Researcher: A methionine stands out among the mostly polar and basic residues of this site on large ribosomal subunit protein uL5 from Halorhodospira halophila.

The target sequence is: MATLRKVYREEVTPALKERFGYQNVMQVPQLQKIVINMGLGEATKDKKILEAAQEDLAKIAGQKPVVTRARKSVAGFKIREGWPIGCKVTLRRDRMYEFLERFIHVASPRVRDFRGFSPRSFDGRGNYNLGIREQLIFPEIDYDEIDRVRGMDITVSTTARTDAEGKALLEGFGFPFRT

The starting minibinder, 94 residues long, is: GYGEQMVEEFKEDLSDLRAFLQKFKDTKFTDTLEELLKAQTIKEDFEEFIREIRKFQKEENYEKNKTLQKIISKAKSDISWLEKLIAELEKKLQ

Predicted structure:
Amino acid sequence: MATLRKVYREEVTPALKERFGYQNVMQVPQLQKIVINMGLGEATKDKKILEAAQEDLAKIAGQKPVVTRARKSVAGFKIREGWPIGCKVTLRRDRMYEFLERFIHVASPRVRDFRGFSPRSFDGRGNYNLGIREQLIFPEIDYDEIDRVRGMDITVSTTARTDAEGKALLEGFGFPFRT
Amino acid sequence: GYGEQMVEEFKEDLSDLRAFLQKFKDTKFTDTLEELLKAQTIKEDFEEFIREIRKFQKEENYEKNKTLQKIISKAKSDISWLEKLIAELEKKLQ
Repeated sequence: MATLRKVYREEVTPALKERFGYQNVMQVPQLQKIVINMGLGEATKDKKILEAAQEDLAKIAGQKPVVTRARKSVAGFKIREGWPIGCKVTLRRDRMYEFLERFIHVASPRVRDFRGFSPRSFDGRGNYNLGIREQLIFPEIDYDEIDRVRGMDITVSTTARTDAEGKALLEGFGFPFRT
Repeated sequence: GYGEQMVEEFKEDLSDLRAFLQKFKDTKFTDTLEELLKAQTIKEDFEEFIREIRKFQKEENYEKNKTLQKIISKAKSDISWLEKLIAELEKKLQ
């Protein structure tokens, strides 16, 4: 079992229930999934770039990504429905917690001039989104083997109903918010 | 391939859903309305799960995949159980 999953069950759940006055454990916010997305923009015309992004993402997530495709034509970008626009992986349960632990404790300290992530990047419903500029912060990525530096969007979905609860959930895991 | 990876993800997702459902079943609610509303939310989650699988089946021609058919059948059984509970809770509130 991932360490953070155990931390959630033993430490975070009781703290949240007491802090927010929940009647029972069913109301306590929990993580639902983490989605890691690499968007390639107009570079999706090059199959080798997409394949390299999939390789990077597979290493980072430990899970084979799927190709993300445009669902509608995007004005101004010459992108048609069905074109590859990136790749993504959806992490659930232990894989989600394992990624979160590595992200918090190993990858995030390697962010250039890291001062913490914005506490305001919630969607109003307790879900958190952040951008990473360089995949190199992840220890699974070998600087000498990459084709280029690329970023990703990481979305942490929770069962929280408010940003305050979502923030409290992530704080319980030790997520490094800027103060 | 991609299709088989998605089938395995659906199996795992169902397992997690059923674990959460069992947690719900084991919870002692003191407020009948609260229990009813939670049961309805869980049922909707299972229904959305089935809709997502059916969309995948259509898009990838996986309608005859036996594993996905079993996943859907199990989710429908969970929904039926929830529907029965919901009916009982609704009767209590009259």

How do they meet?

Modeller: That methionine, target M26, lies against binder F20, K23, F24, T27 and K38. Binder E34 hydrogen bonds to target Q27, while acidic residues on the binder's first helix pair with target R93 and R95. All structures and outcomes here are computed predictions, untested by experiment.

Researcher: The first round is K55E, on the binder's second helix. What happens?

Modeller: Predicted stability is about the same, so K55 stays. Neither side chain holds a steady contact with the target, which may explain why reversing the charge matters little. Elsewhere, binder E12 gains a salt bridge to target R93, while binder F24 and T27 leave target M26.

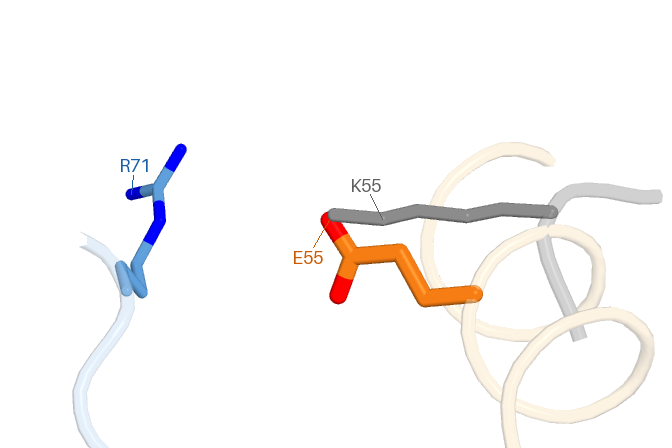
K55E is shown with target R71, with the old side chain gray, the new one orange and target residues blue. The close-ups each come from a single predicted structure, whose polar contacts are dashed; some don't hold up in repeat predictions, and the text doesn't count them.

Researcher: What about K55Q at the same position?

Modeller: This edit is predicted to stabilize the complex and is carried forward. The glutamine only grazes target V66, too little to explain the gain. On the first helix, binder D13 gains a salt bridge to target R95, and binder D16 switches its bridge from target R93 to R5.

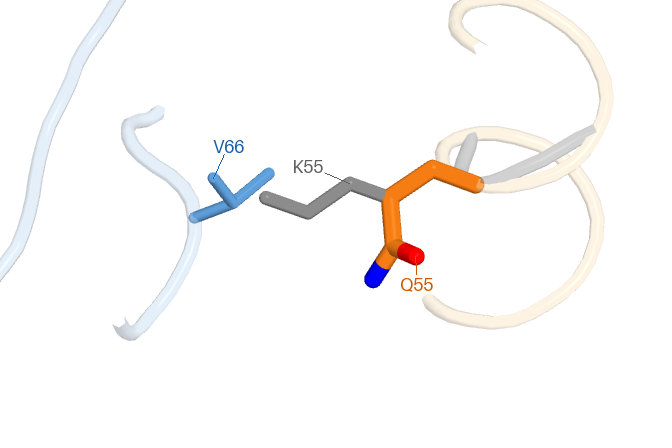
K55Q is shown with target V66, the old binder laid onto the new pose.

Researcher: How does K38A, also on the second helix, fare?

Modeller: It is predicted to destabilize the complex, so K38 stays. The lysine rests against target M26, whereas alanine makes no lasting contact, and the binder shifts. Lysine's long hydrocarbon stem probably gives the methionine cover that a methyl group cannot.

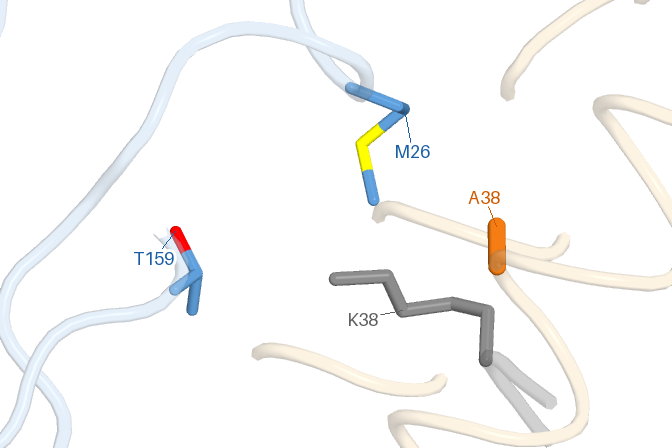
K38A is shown with target M26 and T159.

Researcher: And E34S, one turn earlier?

Modeller: A large destabilization is predicted, and the edit is dropped. Binder E34 hydrogen bonds to target N24 and Q27; with serine, the binder has no reliable placement. Serine may be too short to reach those two amide-bearing residues.

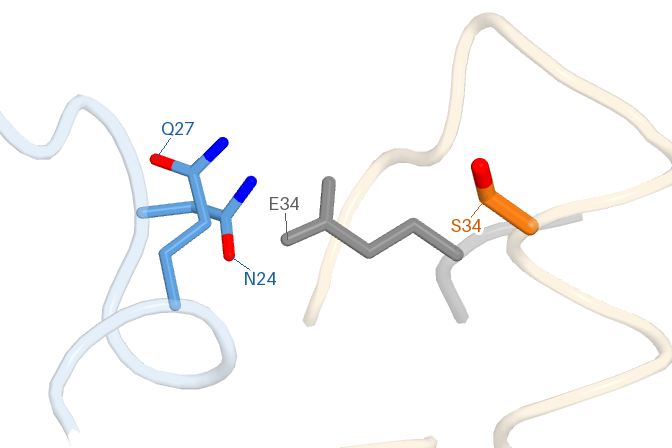
E34S is shown with target N24 and Q27.

Researcher: What does D45Y do, midway along that helix?

Modeller: It is predicted to stabilize the complex greatly, and joins K55Q in the best design so far. Aspartate scarcely reaches target Q32, while tyrosine lies against both Q32 and T159. A broad ring plausibly suits them, since even polar residues offer surface for packing. The binder also shifts, its E9 and E12 gaining salt bridges to target R93 as its D13 loses one to target R95, so the benefit may extend beyond the ring.

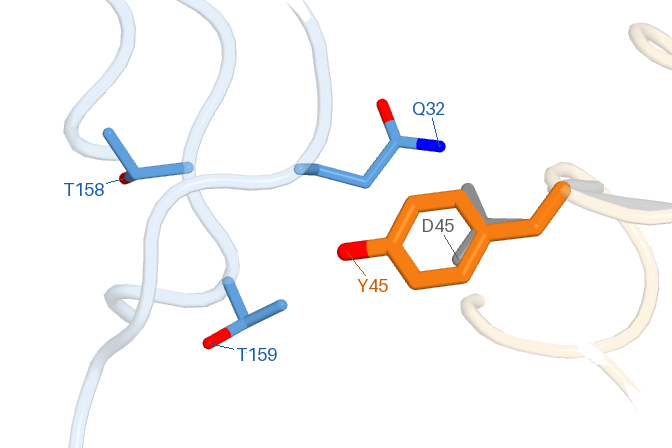
D45Y is shown with target Q32, T158 and T159, the old binder laid onto the new pose.

Researcher: What follows from I42L, on the same helix?

Modeller: The prediction is a sharply destabilized complex, so I42 stays. Isoleucine only brushes target M26, yet the leucine variant finds no dependable binding arrangement. That light contact doesn't explain the loss, though moving the side chain's branch might disturb the binder's own packing.

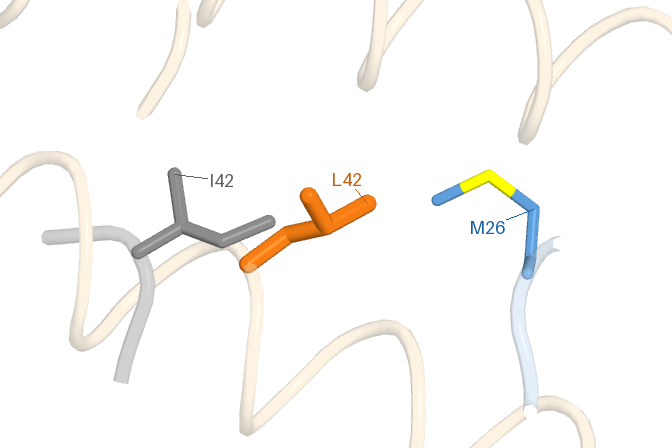
I42L is shown with target M26.

Researcher: Back at binder position 55, how does Q55F compare?

Modeller: It is predicted to destabilize the complex severely and is not kept. In the best design so far, Q55 sits against target V66 and hydrogen bonds to the backbone of target V67. A phenylalanine ring cannot make that bond and only skims both residues. Binder Y2 and E9 also lose hydrogen bonds to target K64 and R93, respectively.

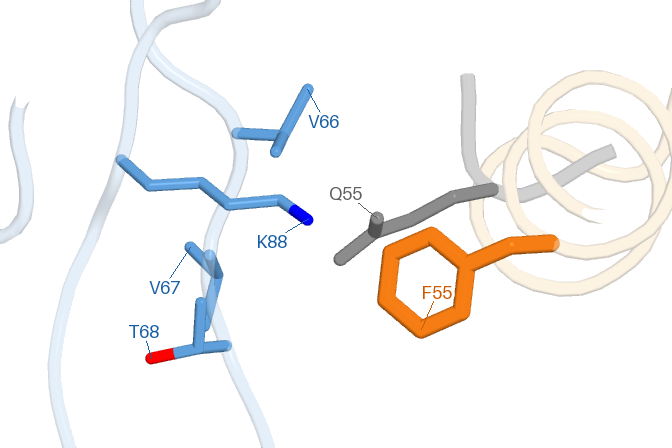
Q55F is shown with target V66, V67, T68 and K88.

Researcher: And F24L, on the binder's first helix?

Modeller: The complex is predicted to be less stable, so F24 remains. Both side chains contact target M26, but the larger ring may fill the space better. With leucine, neighbouring binder F20 trades target Q30 for T159, and binder E52 loses its salt bridge to target K33.

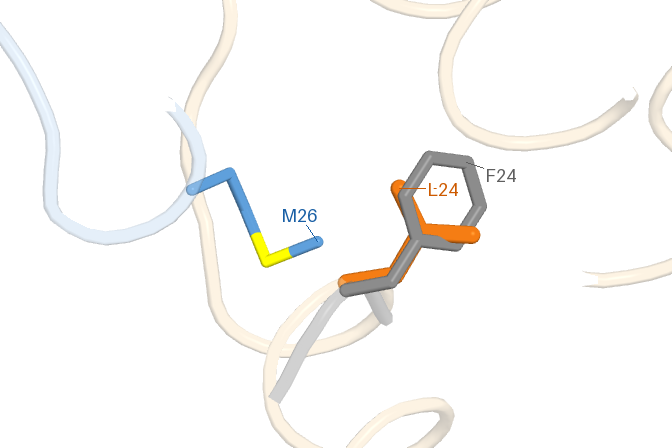
F24L is shown with target M26.

Researcher: What happens with Y45N?

Modeller: Strong destabilization is predicted, and tyrosine stays. Asparagine makes a hydrogen bond to target Q32 but gives up the packing against Q32 and T159. Binder K23 also loses contact with target V25 and M26. The new hydrogen bond apparently cannot replace the ring's surface.

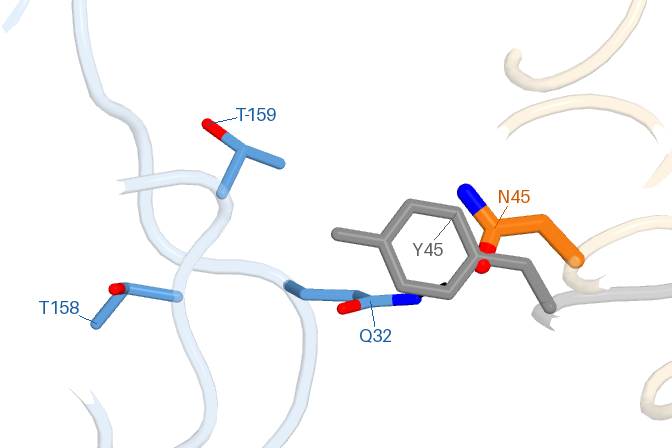
Y45N is shown with target Q32, T158 and T159.

Researcher: How about E9D, on the first helix?

Modeller: This is predicted to stabilize the complex and enters the best design so far. Binder D9 keeps the backbone hydrogen bond to target R93 and the salt bridge to target R95, while shedding glutamate's bridge to R93 and its packing against R95. The shorter acid may fit more comfortably, but the contacts alone don't account for the gain.

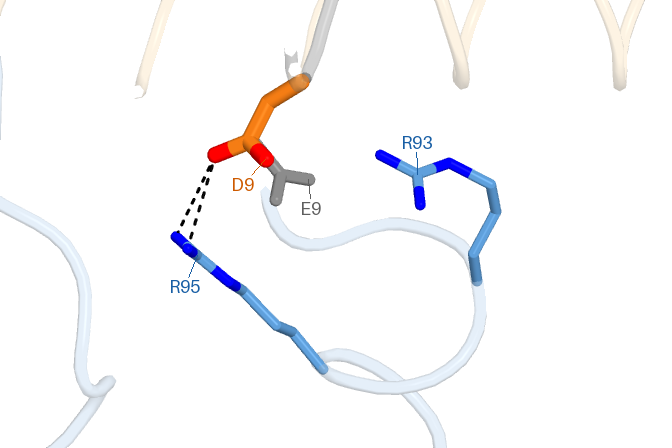
E9D is shown with target R93 and R95.

Researcher: With that in place, what does Y45D do?

Modeller: Restoring the original aspartate is predicted to destabilize the complex greatly, so Y45 is retained. Packing against target Q32 and T159 dwindles to a faint touch on Q32. The binder shifts, and its D9 and E12 lose their bonds to target R93. Both small polar residues at position 45 thus suggest that the ring helps seat the binder.

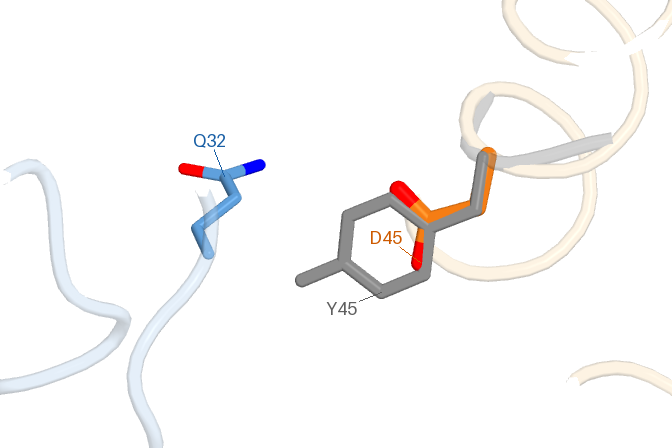
Y45D is shown with target Q32, the old binder laid onto the new pose.

Researcher: And Q55F, now that the binder carries D9?

Modeller: It is again predicted to destabilize the complex, though less severely, and Q55 stays. This time the ring lies against target V66, V67 and T68, but the hydrogen bond to the V67 backbone is gone, and binder E59 stops packing against target R69. Added packing seems a poor exchange for glutamine's polar contact.

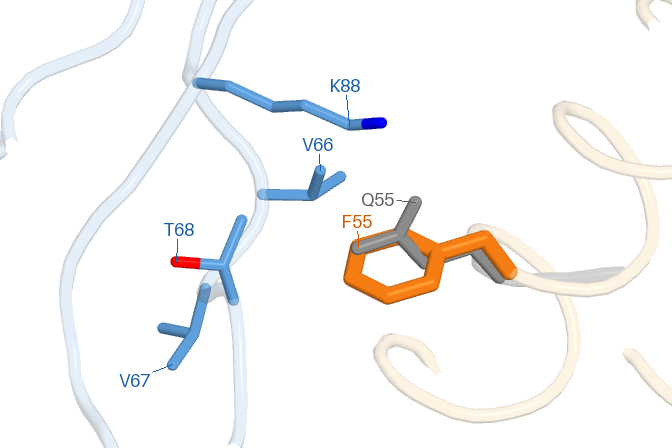
Q55F is shown with target V66, V67, T68 and K88.

Researcher: What comes of Q5W, early in the first helix?

Modeller: A slight destabilization is predicted, so the edit is left out. Binder Q5 hardly meets target R95, while tryptophan rests against target Q63 and R95. Meanwhile, binder D13 and E59 lose packing against target R92 and R69, respectively, which may offset the new contacts.

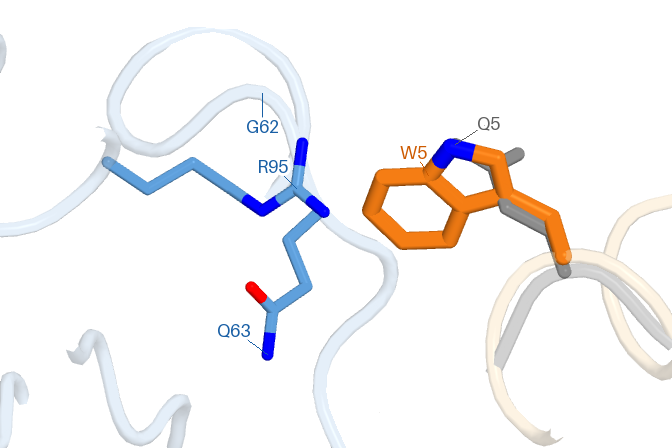
Q5W is shown with target G62, Q63 and R95.

Researcher: And K23Y, near that helix's other end?

Modeller: It is predicted to destabilize the complex heavily, and K23 stays. Lysine lies along target V25 and M26, whereas the tyrosine variant cannot be placed with confidence. A flexible chain may follow this hydrophobic patch in a way a rigid ring cannot.

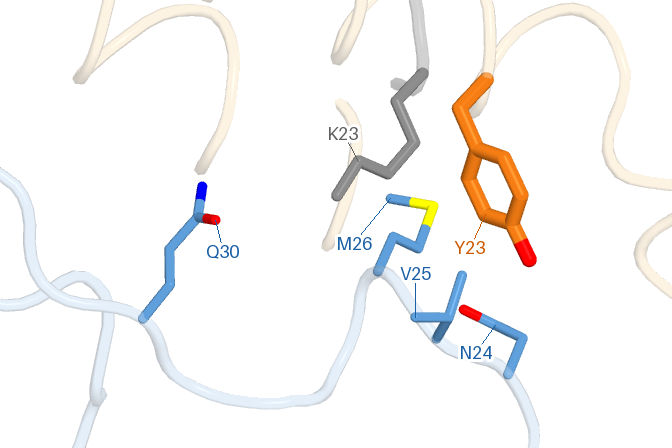
K23Y is shown with target N24, V25, M26 and Q30.

Researcher: How does M6I, also on the first helix, turn out?

Modeller: The predicted complex is far less stable, and the edit is dropped. Binder M6 leans on target Q63; with isoleucine, no trustworthy arrangement emerges. Branching close to the backbone could cost reach or crowd the helix.

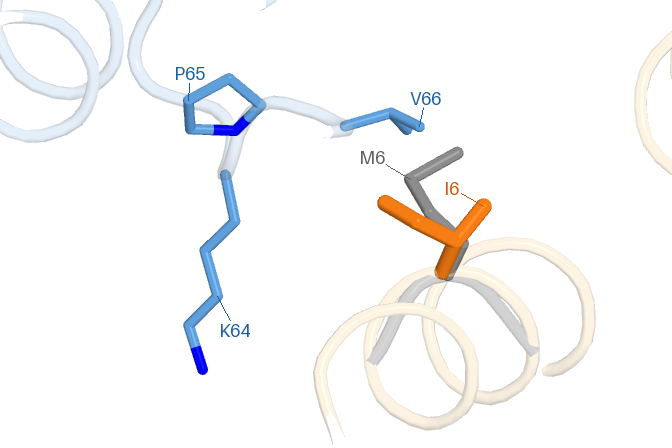
M6I is shown with target K64, P65 and V66, the old binder laid onto the new pose.

Researcher: What about M6R?

Modeller: Arginine is predicted to stabilize the complex and is kept. It preserves the packing against target Q63, despite bringing a positive charge near target R95. Binder E34 gains a salt bridge to target R161, while binder E52 loses one to target K33. Methionine and arginine are both long and unbranched near the backbone, which may be what this position needs, though the local contacts don't explain arginine's advantage.

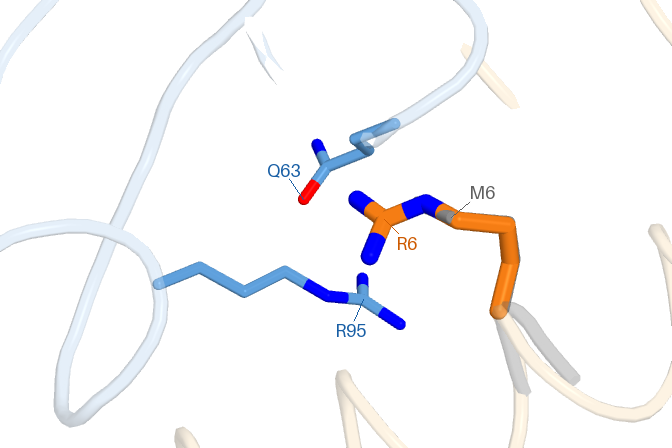
M6R is shown with target Q63 and R95.

Researcher: And D16E, midway along the first helix?

Modeller: Predicted stability is essentially unchanged, so D16 stays. Either acid rests against target R93, and the extra length seems to add little. Binder E12 gains packing against R93, while binder F20 loses target T159 and binder E34 loses its bridge to target R161.

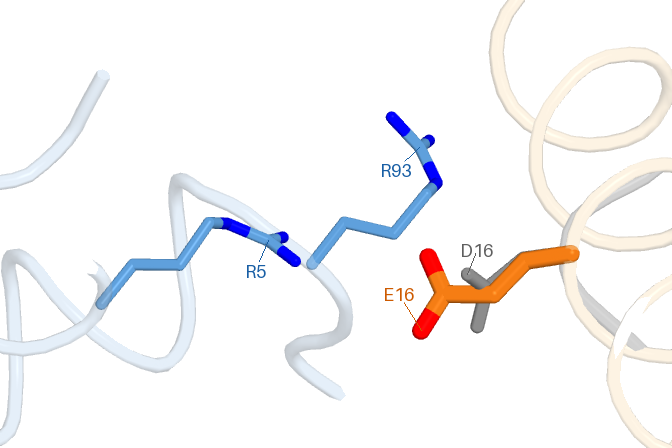
D16E is shown with target R5 and R93.

Researcher: Which design is best overall?

Modeller: The one carrying M6R+E9D+D45Y+K55Q. It is predicted to form a far more stable complex than the starting design, with a confidently modelled interface.

Its sequence is: GYGEQRVEDFKEDLSDLRAFLQKFKDTKFTDTLEELLKAQTIKEYFEEFIREIRQFQKEENYEKNKTLQKIISKAKSDISWLEKLIAELEKKLQ

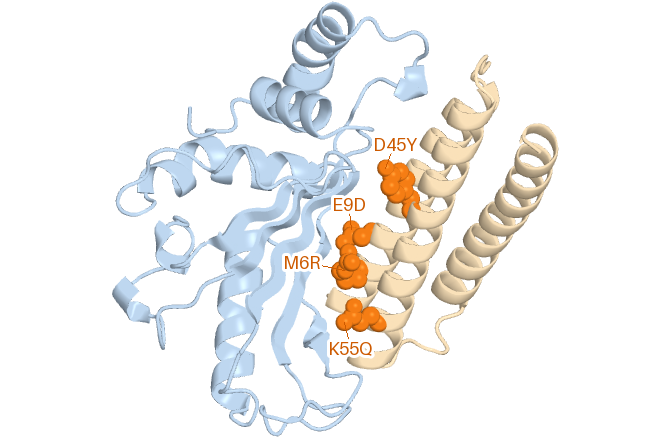
The whole final complex is shown with the target pale blue, the binder pale orange and the side chains that differ from the start as orange spheres.

Researcher: What does this target want from a binder?

Modeller: The predictions favor surrounding target M26 with aromatic rings and long lysine stems, supplied by binder F20, F24, F29, K23 and K38. Beside them, they favor binder E34 reaching target N24 and Q27, and a tyrosine at binder position 45 covering target Q32 and T159. Glutamine is preferred at binder position 55, where it bonds to the target V67 backbone.

On the binder's first helix, they favor a long side chain at position 6, arginine most among those tried, and the short acid at position 9. Binder D9, E12 and D13 complement target R93 and R95.

They disfavor shrinking binder positions 24, 34, 38 or 45, and the branching changes of M6I and I42L. They also disfavor the aromatics tried at binder positions 23 and 55 and, slightly, at 5: more contact does not by itself make a more stable predicted complex.